Designing a minibinder against ferrous iron transport protein A

How can a small protein cover a surface where oily side chains lie next to charged ones? Nonpolar groups favor burial, while charges are costly to remove from water unless they find a partner. A largely helical site on ferrous iron transport protein A from Actinomadura poses this problem for a minibinder of 76 residues.

Target sequence: MVDAPRAANDAPSGNRVDLGALCPGWHTERVGERLLARRLHAPSDYQVECGCLEEIAATSVGELVILCEAQTLLAERVLSAEAIARPRAR

Starting binder sequence: MNYQKLIEKFRRLYRLASAPNADLDYAERFLESFKAEVERELKKEPDPYSPDAIKADVILEQIAKIRKIIEERKAQ

Co-folded model of the target and the binder:
């Protein structure tokens, strides 16, 4: 049995942090010195109008996490408000 | 209130509070000033379900998380 997780050990960066586990609901990637997070599920038109972003950039893991948390909470609150203020299909 | 400006100030607050050589008294003063600004914008919104009210409430909750970071670091 030689199925060692070579992919986890092939990057010489030495900082393979599972950002996806820290940012549930977001696909994350590292591009040079930047960290990016993109929502797994596109926000509704109303959520976008209310400030929900499809993509976040940060320069540290902590920054990305706290911004993702803020955006996730915003999306949830807007969805609840939409159901009250703008009932759609009943 | 422009949400992009709101997020930029929130990023700055996080960076001030989390820097290795943070001036925690300054970070706390920046936090209180920013919190007061967001609360002023929230008062302009009579509808608590409006987009601007929701944005302000979310940021106020996140500011509280940063206050905890500051308090924990001050207690070191």
């Amino acid at each position: 049995m030689v199925d060692a997780p070579r992919a986890a050990n092939d990057a010489p960066s030495g900082n393979r942090v599972d950002l996806g586990a820290l940012c549930p609901g977001w696909h994350t990637e590292r591009v040079g010195e930047r960290l990016l997070a993109r929502r797994l599920h596109a926000p509704s038109d109303y959520q976008v109008e209310c400030g929900c972003l499809e993509e976040i950039a940060a320069t540290s893991v902590g920054e990305l996490v706290i911004l993702c948390e803020a955006q996730t909470l915003l999306a949830e609150r807007v969805l609840s408000a939409e159901a009250i203020a703008r009932p759609r299909a009943r | 209130m422009n949400y992009q400006k709101l997020i930029e100030k929130f990023r700055r607050l996080y960076r001030l509070a989390s820097a290795p050589n943070a001036d925690l008294d300054y970070a706390e003063r920046f936090l209180e000033s920013f919190k007061a600004e967001v609360e002023r914008e929230l008062k302009k919104e009579p509808d608590p379900y409006s987009p601007d009210a929701i944005k302000a409430d979310v940021i106020l909750e996140q500011i509280a998380k940063i206050r905890k970071i500051i308090e924990e670091r001050k207690a070191q």

All structures and binding outcomes here are computed predictions, and none comes from an experiment. Each candidate makes one or more swaps in the template, meaning the best design so far, and is compared with it.

Should R11E be a priority when choosing binders to make? Prediction: No, expected binding falls sharply. Arg11, in the binder's first helix, forms a salt bridge with target Glu63, hydrogen bonds to the backbone of Ala57 and rests against Leu67. With glutamate there, the binder cannot be placed reliably. Plausibly, an acid suits neither the target's negative charge nor its backbone partner.

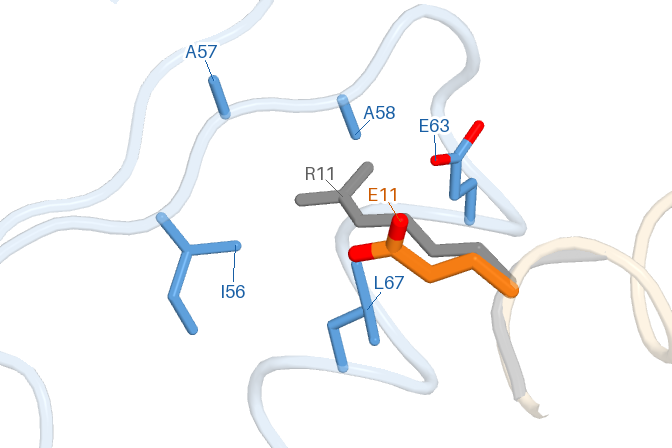
R11E laid onto the template's pose, with the old side chain gray, the new one orange and target Ile56, Ala57, Ala58, Glu63 and Leu67 blue. Each close-up shows one of several predicted models, with close polar atoms joined by dashes; a bond that most other predictions lack is treated as absent in the text.

What does Y3H+R15E do to binding? Prediction: It weakens modelled binding. In the first helix, binder Tyr3 touches target Gly51 and Leu74 and hydrogen bonds to Gln71, whereas histidine reaches only Gly51, bonding to its backbone. Binder Arg15's salt bridge with target Glu63 gives way to two neighboring negative charges. Either swap could be responsible.

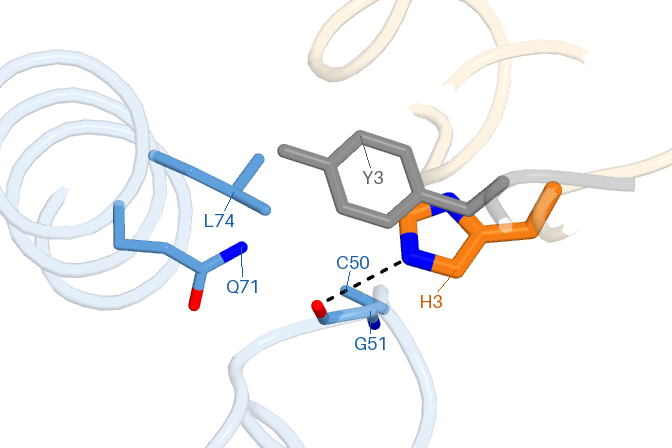
Y3H beside target Cys50, Gly51, Gln71 and Leu74.

Is R15Y tolerated without loss of affinity? Prediction: No, computed affinity drops. Tyrosine gives up the salt bridge to target Glu63 and finds no lasting partner, which suggests that the positive charge matters. Binder Tyr14 gains a hydrogen bond to that glutamate's backbone, but binder Tyr3 loses target Gln71 and Leu74.

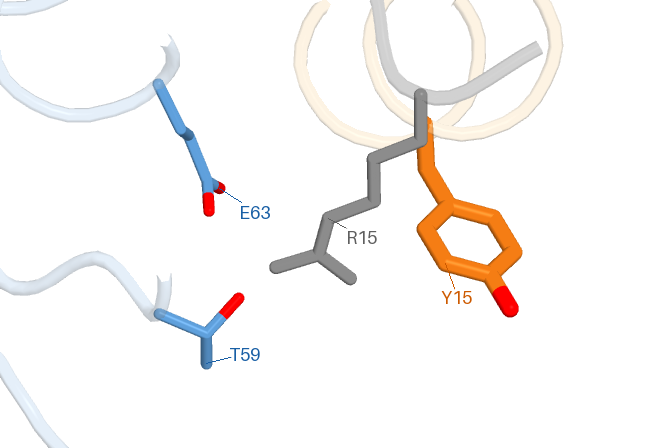
R15Y near target Thr59 and Glu63.

Suppose you need a binder at least as good as the template. Does R15M clear that bar? Prediction: No, it is expected to fall far short. Methionine is long and flexible but uncharged, so the Glu63 salt bridge again disappears, and binder Tyr3 leaves target Leu74. The contacts do not explain why methionine fares worse than tyrosine.

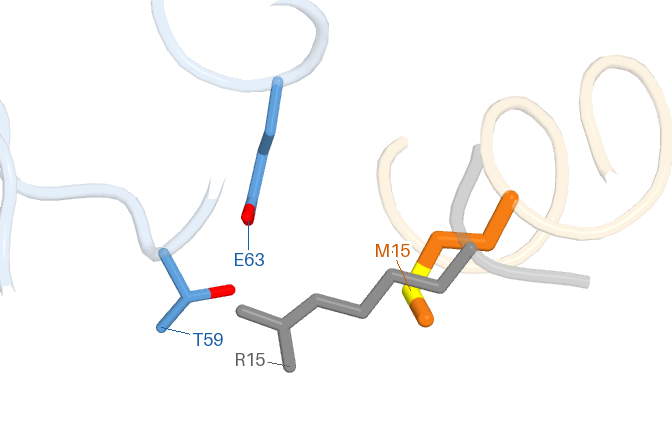
R15M near target Thr59 and Glu63.

If you try I54E+Q62F, what should you anticipate? Prediction: A steep decline in modelled binding. In the binder's third helix, Ile54 lies against target Arg77, Val78 and Ala81, and Gln62 meets target Ala70. The candidate has no dependable bound arrangement. Burying an acid or crowding in a ring could be at fault, but the two effects cannot be separated.

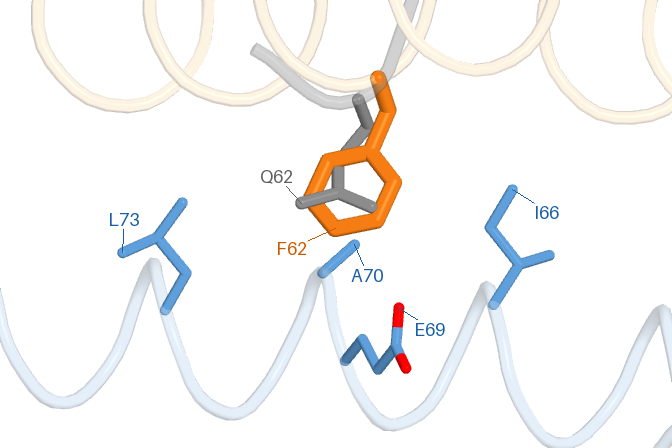
Q62F with target Ile66, Glu69, Ala70 and Leu73.

At a best estimate, does R11P strengthen, weaken or preserve binding? Prediction: It weakens binding greatly, by this estimate. Proline still touches target Leu67 but offers neither the Ala57 hydrogen bond nor the Glu63 salt bridge, and it may distort the helix. Binder Arg15 settles against Glu63, while binder Tyr3 loses target Gln71 and Leu74.

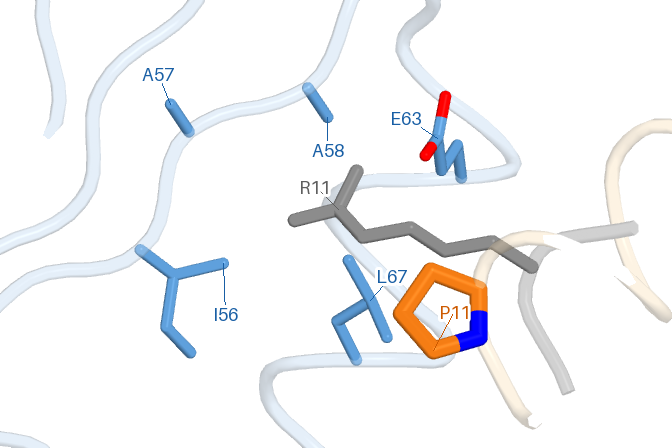
R11P with target Ile56, Ala57, Ala58, Glu63 and Leu67.

Does I54A deserve priority? Prediction: No, computed binding falls a long way. Isoleucine spans target Arg77, Val78 and Ala81, whereas alanine only grazes Leu74. Since alanine generally suits helices, lost nonpolar packing is a likelier cause than a damaged helix.

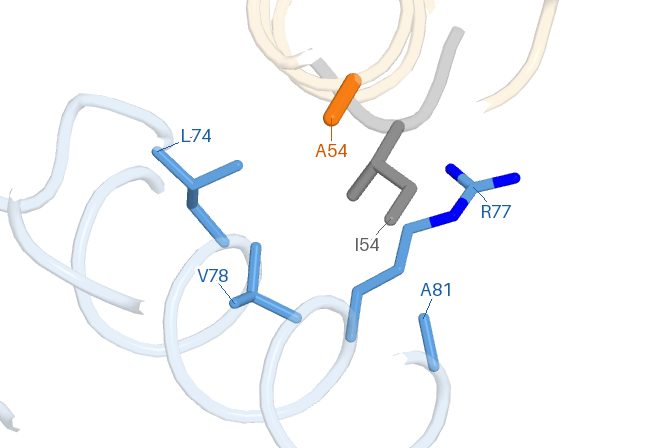
I54A facing target Leu74, Arg77, Val78 and Ala81.

What effect does I7F have on binding? Prediction: It strengthens modelled binding. Ile7, in the binder's first helix, touches only target Leu67. Phenylalanine keeps that contact and extends to Leu53 and Gln71. The larger ring appears to fill available space, outweighing the loss of binder Tyr3's hydrogen bond to Gln71. This candidate becomes the template.

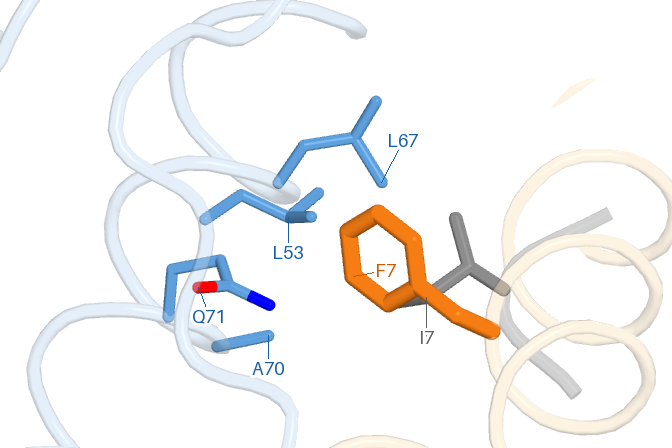
I7F among target Leu53, Leu67, Ala70 and Gln71.

Can the binder take Y14N+Y49E without losing affinity? Prediction: No, the expected loss is large. Binder Tyr14, in the first helix, covers target Gly62, Glu63 and Ile66 and bonds to the Glu63 backbone, while asparagine retains only Ile66. In a binder loop, Tyr49 leans on target Ala81 and Ile84, which glutamate scarcely reaches. Both swaps remove a broad ring, so either may contribute.

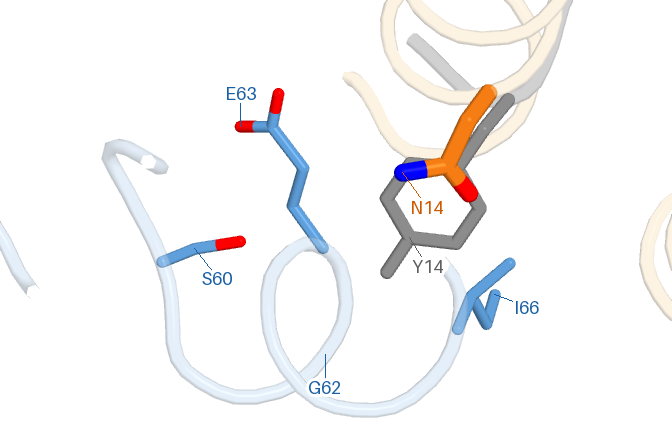
Y14N beside target Ser60, Gly62, Glu63 and Ile66.

Does F7Y+K65N at least match the template? Prediction: No, its computed binding is far weaker. Tyrosine meets the same target residues as phenylalanine: Leu53, Leu67 and Gln71. In the third helix, replacing binder Lys65 removes a salt bridge with target Glu69, although binder Asp57 gains one with target Arg77. The cost could come from the lost bridge, from a hydroxyl in oily surroundings, or from both.

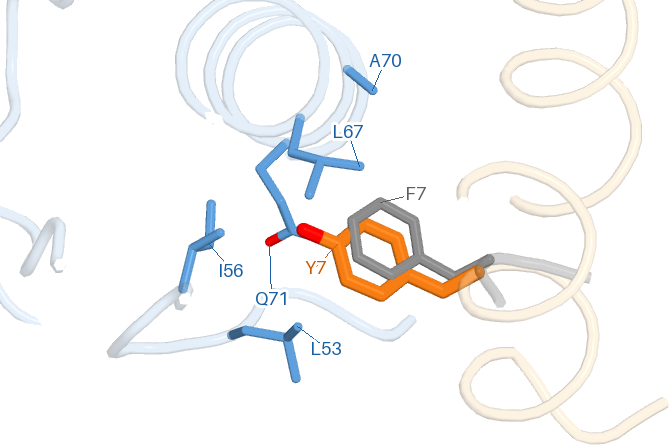
F7Y among target Leu53, Ile56, Leu67, Ala70 and Gln71.

What would you expect from F10L+Q62K? Prediction: An improvement in modelled binding. In the first helix, binder Phe10 touches target Ile66 and Leu67, and leucine keeps only Leu67. Binder Lys62 retains glutamine's contact with target Ala70, adds Ile66 and Glu69, and forms a salt bridge with the latter. Binder Val58 also picks up target Ala70. This comparison alone cannot divide the credit, and both swaps enter the template.

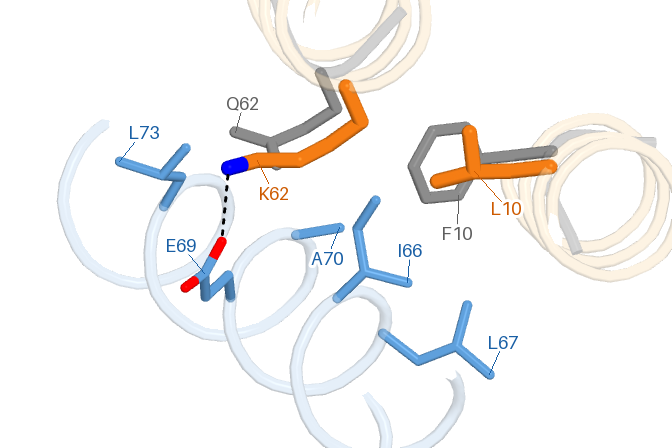
F10L+Q62K with target Ile66, Leu67, Glu69, Ala70 and Leu73.

Is Q4E likely to strengthen, weaken or preserve binding? Prediction: It preserves binding, by this estimate. Gln4, in the binder's first helix, merely brushes target Leu53, and glutamate makes no persistent contact. There seems to be little to lose at this edge of the interface. The template keeps Gln4.

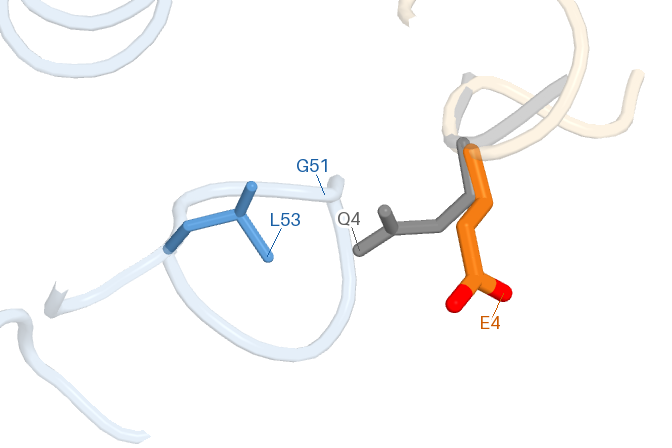
Q4E near target Gly51 and Leu53.

Should R11V be high on the list to make? Prediction: No, expected binding drops steeply. Valine touches target Glu63 and Leu67 but cannot form the salt bridge or the Ala57 hydrogen bond, and binder Phe7 loses target Leu53. Together with the glutamate and proline results, this suggests that packing cannot replace arginine's long reach and charged tip.

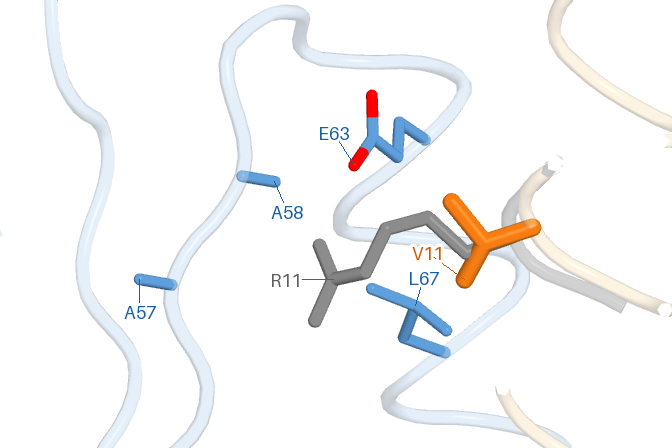
R11V with target Ala57, Ala58, Glu63 and Leu67.

What does K62Q do to binding? Prediction: Nothing notable, as computed binding holds steady. Restoring glutamine removes a salt bridge to target Glu69, keeps Ala70 and adds a hydrogen bond to the target's Ile66 backbone. Binder Tyr3 bonds to the backbone of target Ala70, and binder Phe7 gains target Ile56 and Ala70. Since Leu10 remains, F10L probably accounts for much of the earlier gain, though its contacts do not show why. The template keeps Lys62.

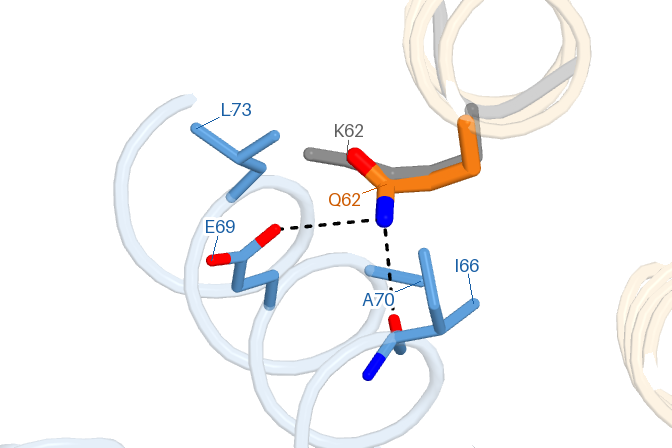
K62Q facing target Ile66, Glu69, Ala70 and Leu73.

Is E61V+K62R tolerated with affinity intact? Prediction: No, modelled affinity falls heavily. In the third helix, binder Glu61 pairs with target Arg77, and valine trades that salt bridge for contact with Leu73. Binder Arg62 keeps the Glu69 bridge and Ala70 contact but loses target Ile66. The missing Arg77 pairing is a reasonable suspect, although neither swap is tested alone.

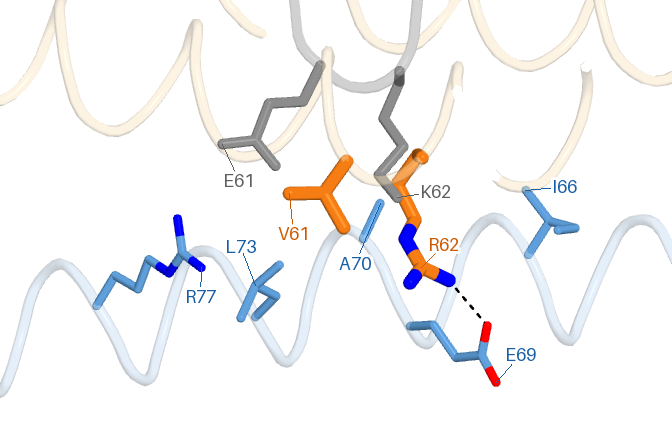
E61V+K62R with target Ile66, Glu69, Ala70, Leu73 and Arg77.

Does K55Y meet the standard set by the template? Prediction: Yes, and its computed binding surpasses it. Lys55, in the binder's third helix, touches target Cys50, while tyrosine lies against Gly51 and Leu74. Binder Tyr3 shifts from Leu74 to Cys50, and binder Phe7 gains target Ile56. A flat ring plausibly covers this glycine and leucine patch better than a charged chain does. The template takes on Tyr55.

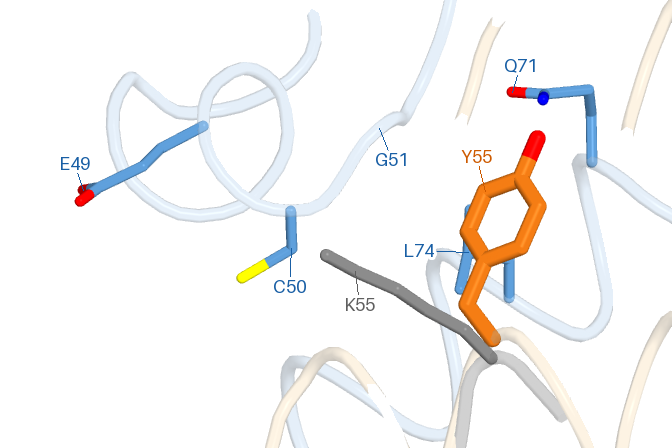
K55Y beside target Glu49, Cys50, Gly51, Gln71 and Leu74.

What outcome would you anticipate for D57K+K62W? Prediction: Essentially no change in expected binding. Binder position 57, in the third helix, hardly reaches target Arg77 with either side chain. Tryptophan covers target Ile66, Glu69 and Ala70 as lysine does, adding Leu73 and a hydrogen bond to the Ile66 backbone. Both salt bridges to Glu69 vanish, and binder Phe7 and Leu10 lose target Ile56 and Leu67, respectively. Gains and losses may cancel, and the template stays as it is.

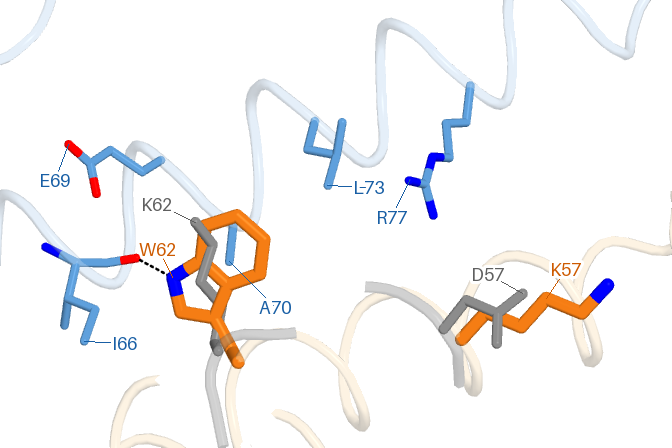
D57K+K62W with target Ile66, Glu69, Ala70, Leu73 and Arg77.

The best design overall carries I7F+F10L+K55Y+Q62K. It is predicted to bind far better than the start, and its interface is modelled with confidence.

Final binder sequence: MNYQKLFEKLRRLYRLASAPNADLDYAERFLESFKAEVERELKKEPDPYSPDAIYADVILEKIAKIRKIIEERKAQ

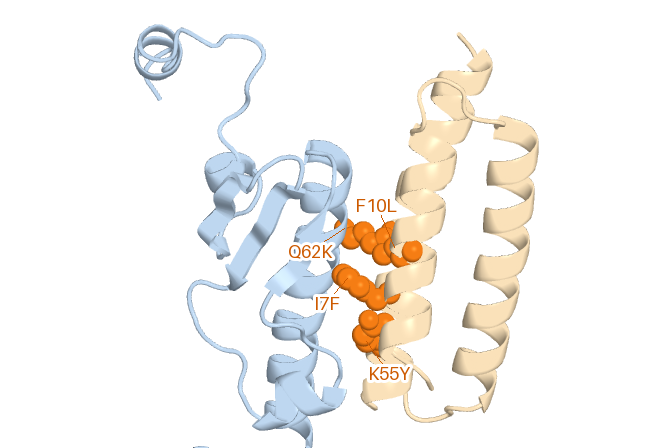
The whole final complex, with the target pale blue, the binder pale orange and side chains that differ from the start as orange spheres.

What does this target want from a binder? Along the binder's first helix, the predictions favor arginines at 11 and 15, both paired with target Glu63, with Arg11 also bonding to the target's Ala57 backbone. They favor phenylalanine at 7 and probably leucine at 10, both against target Leu67. Along the third helix, they favor a substantial nonpolar side chain such as isoleucine at 54, against target Arg77 and Val78, and tyrosine at 55, over target Gly51 and Leu74.

Binder Tyr3, Tyr14 and Tyr49 also look worth keeping, as do the salt bridges from binder Glu61 and Lys65 to target Arg77 and Glu69, though that evidence comes only from paired swaps. Binder positions 4, 57 and 62 appear more forgiving, with glutamine, lysine and tryptophan at 62 all found in comparable designs. Above all, the predictions argue against replacing either arginine that faces Glu63 or trimming Ile54 to a small side chain.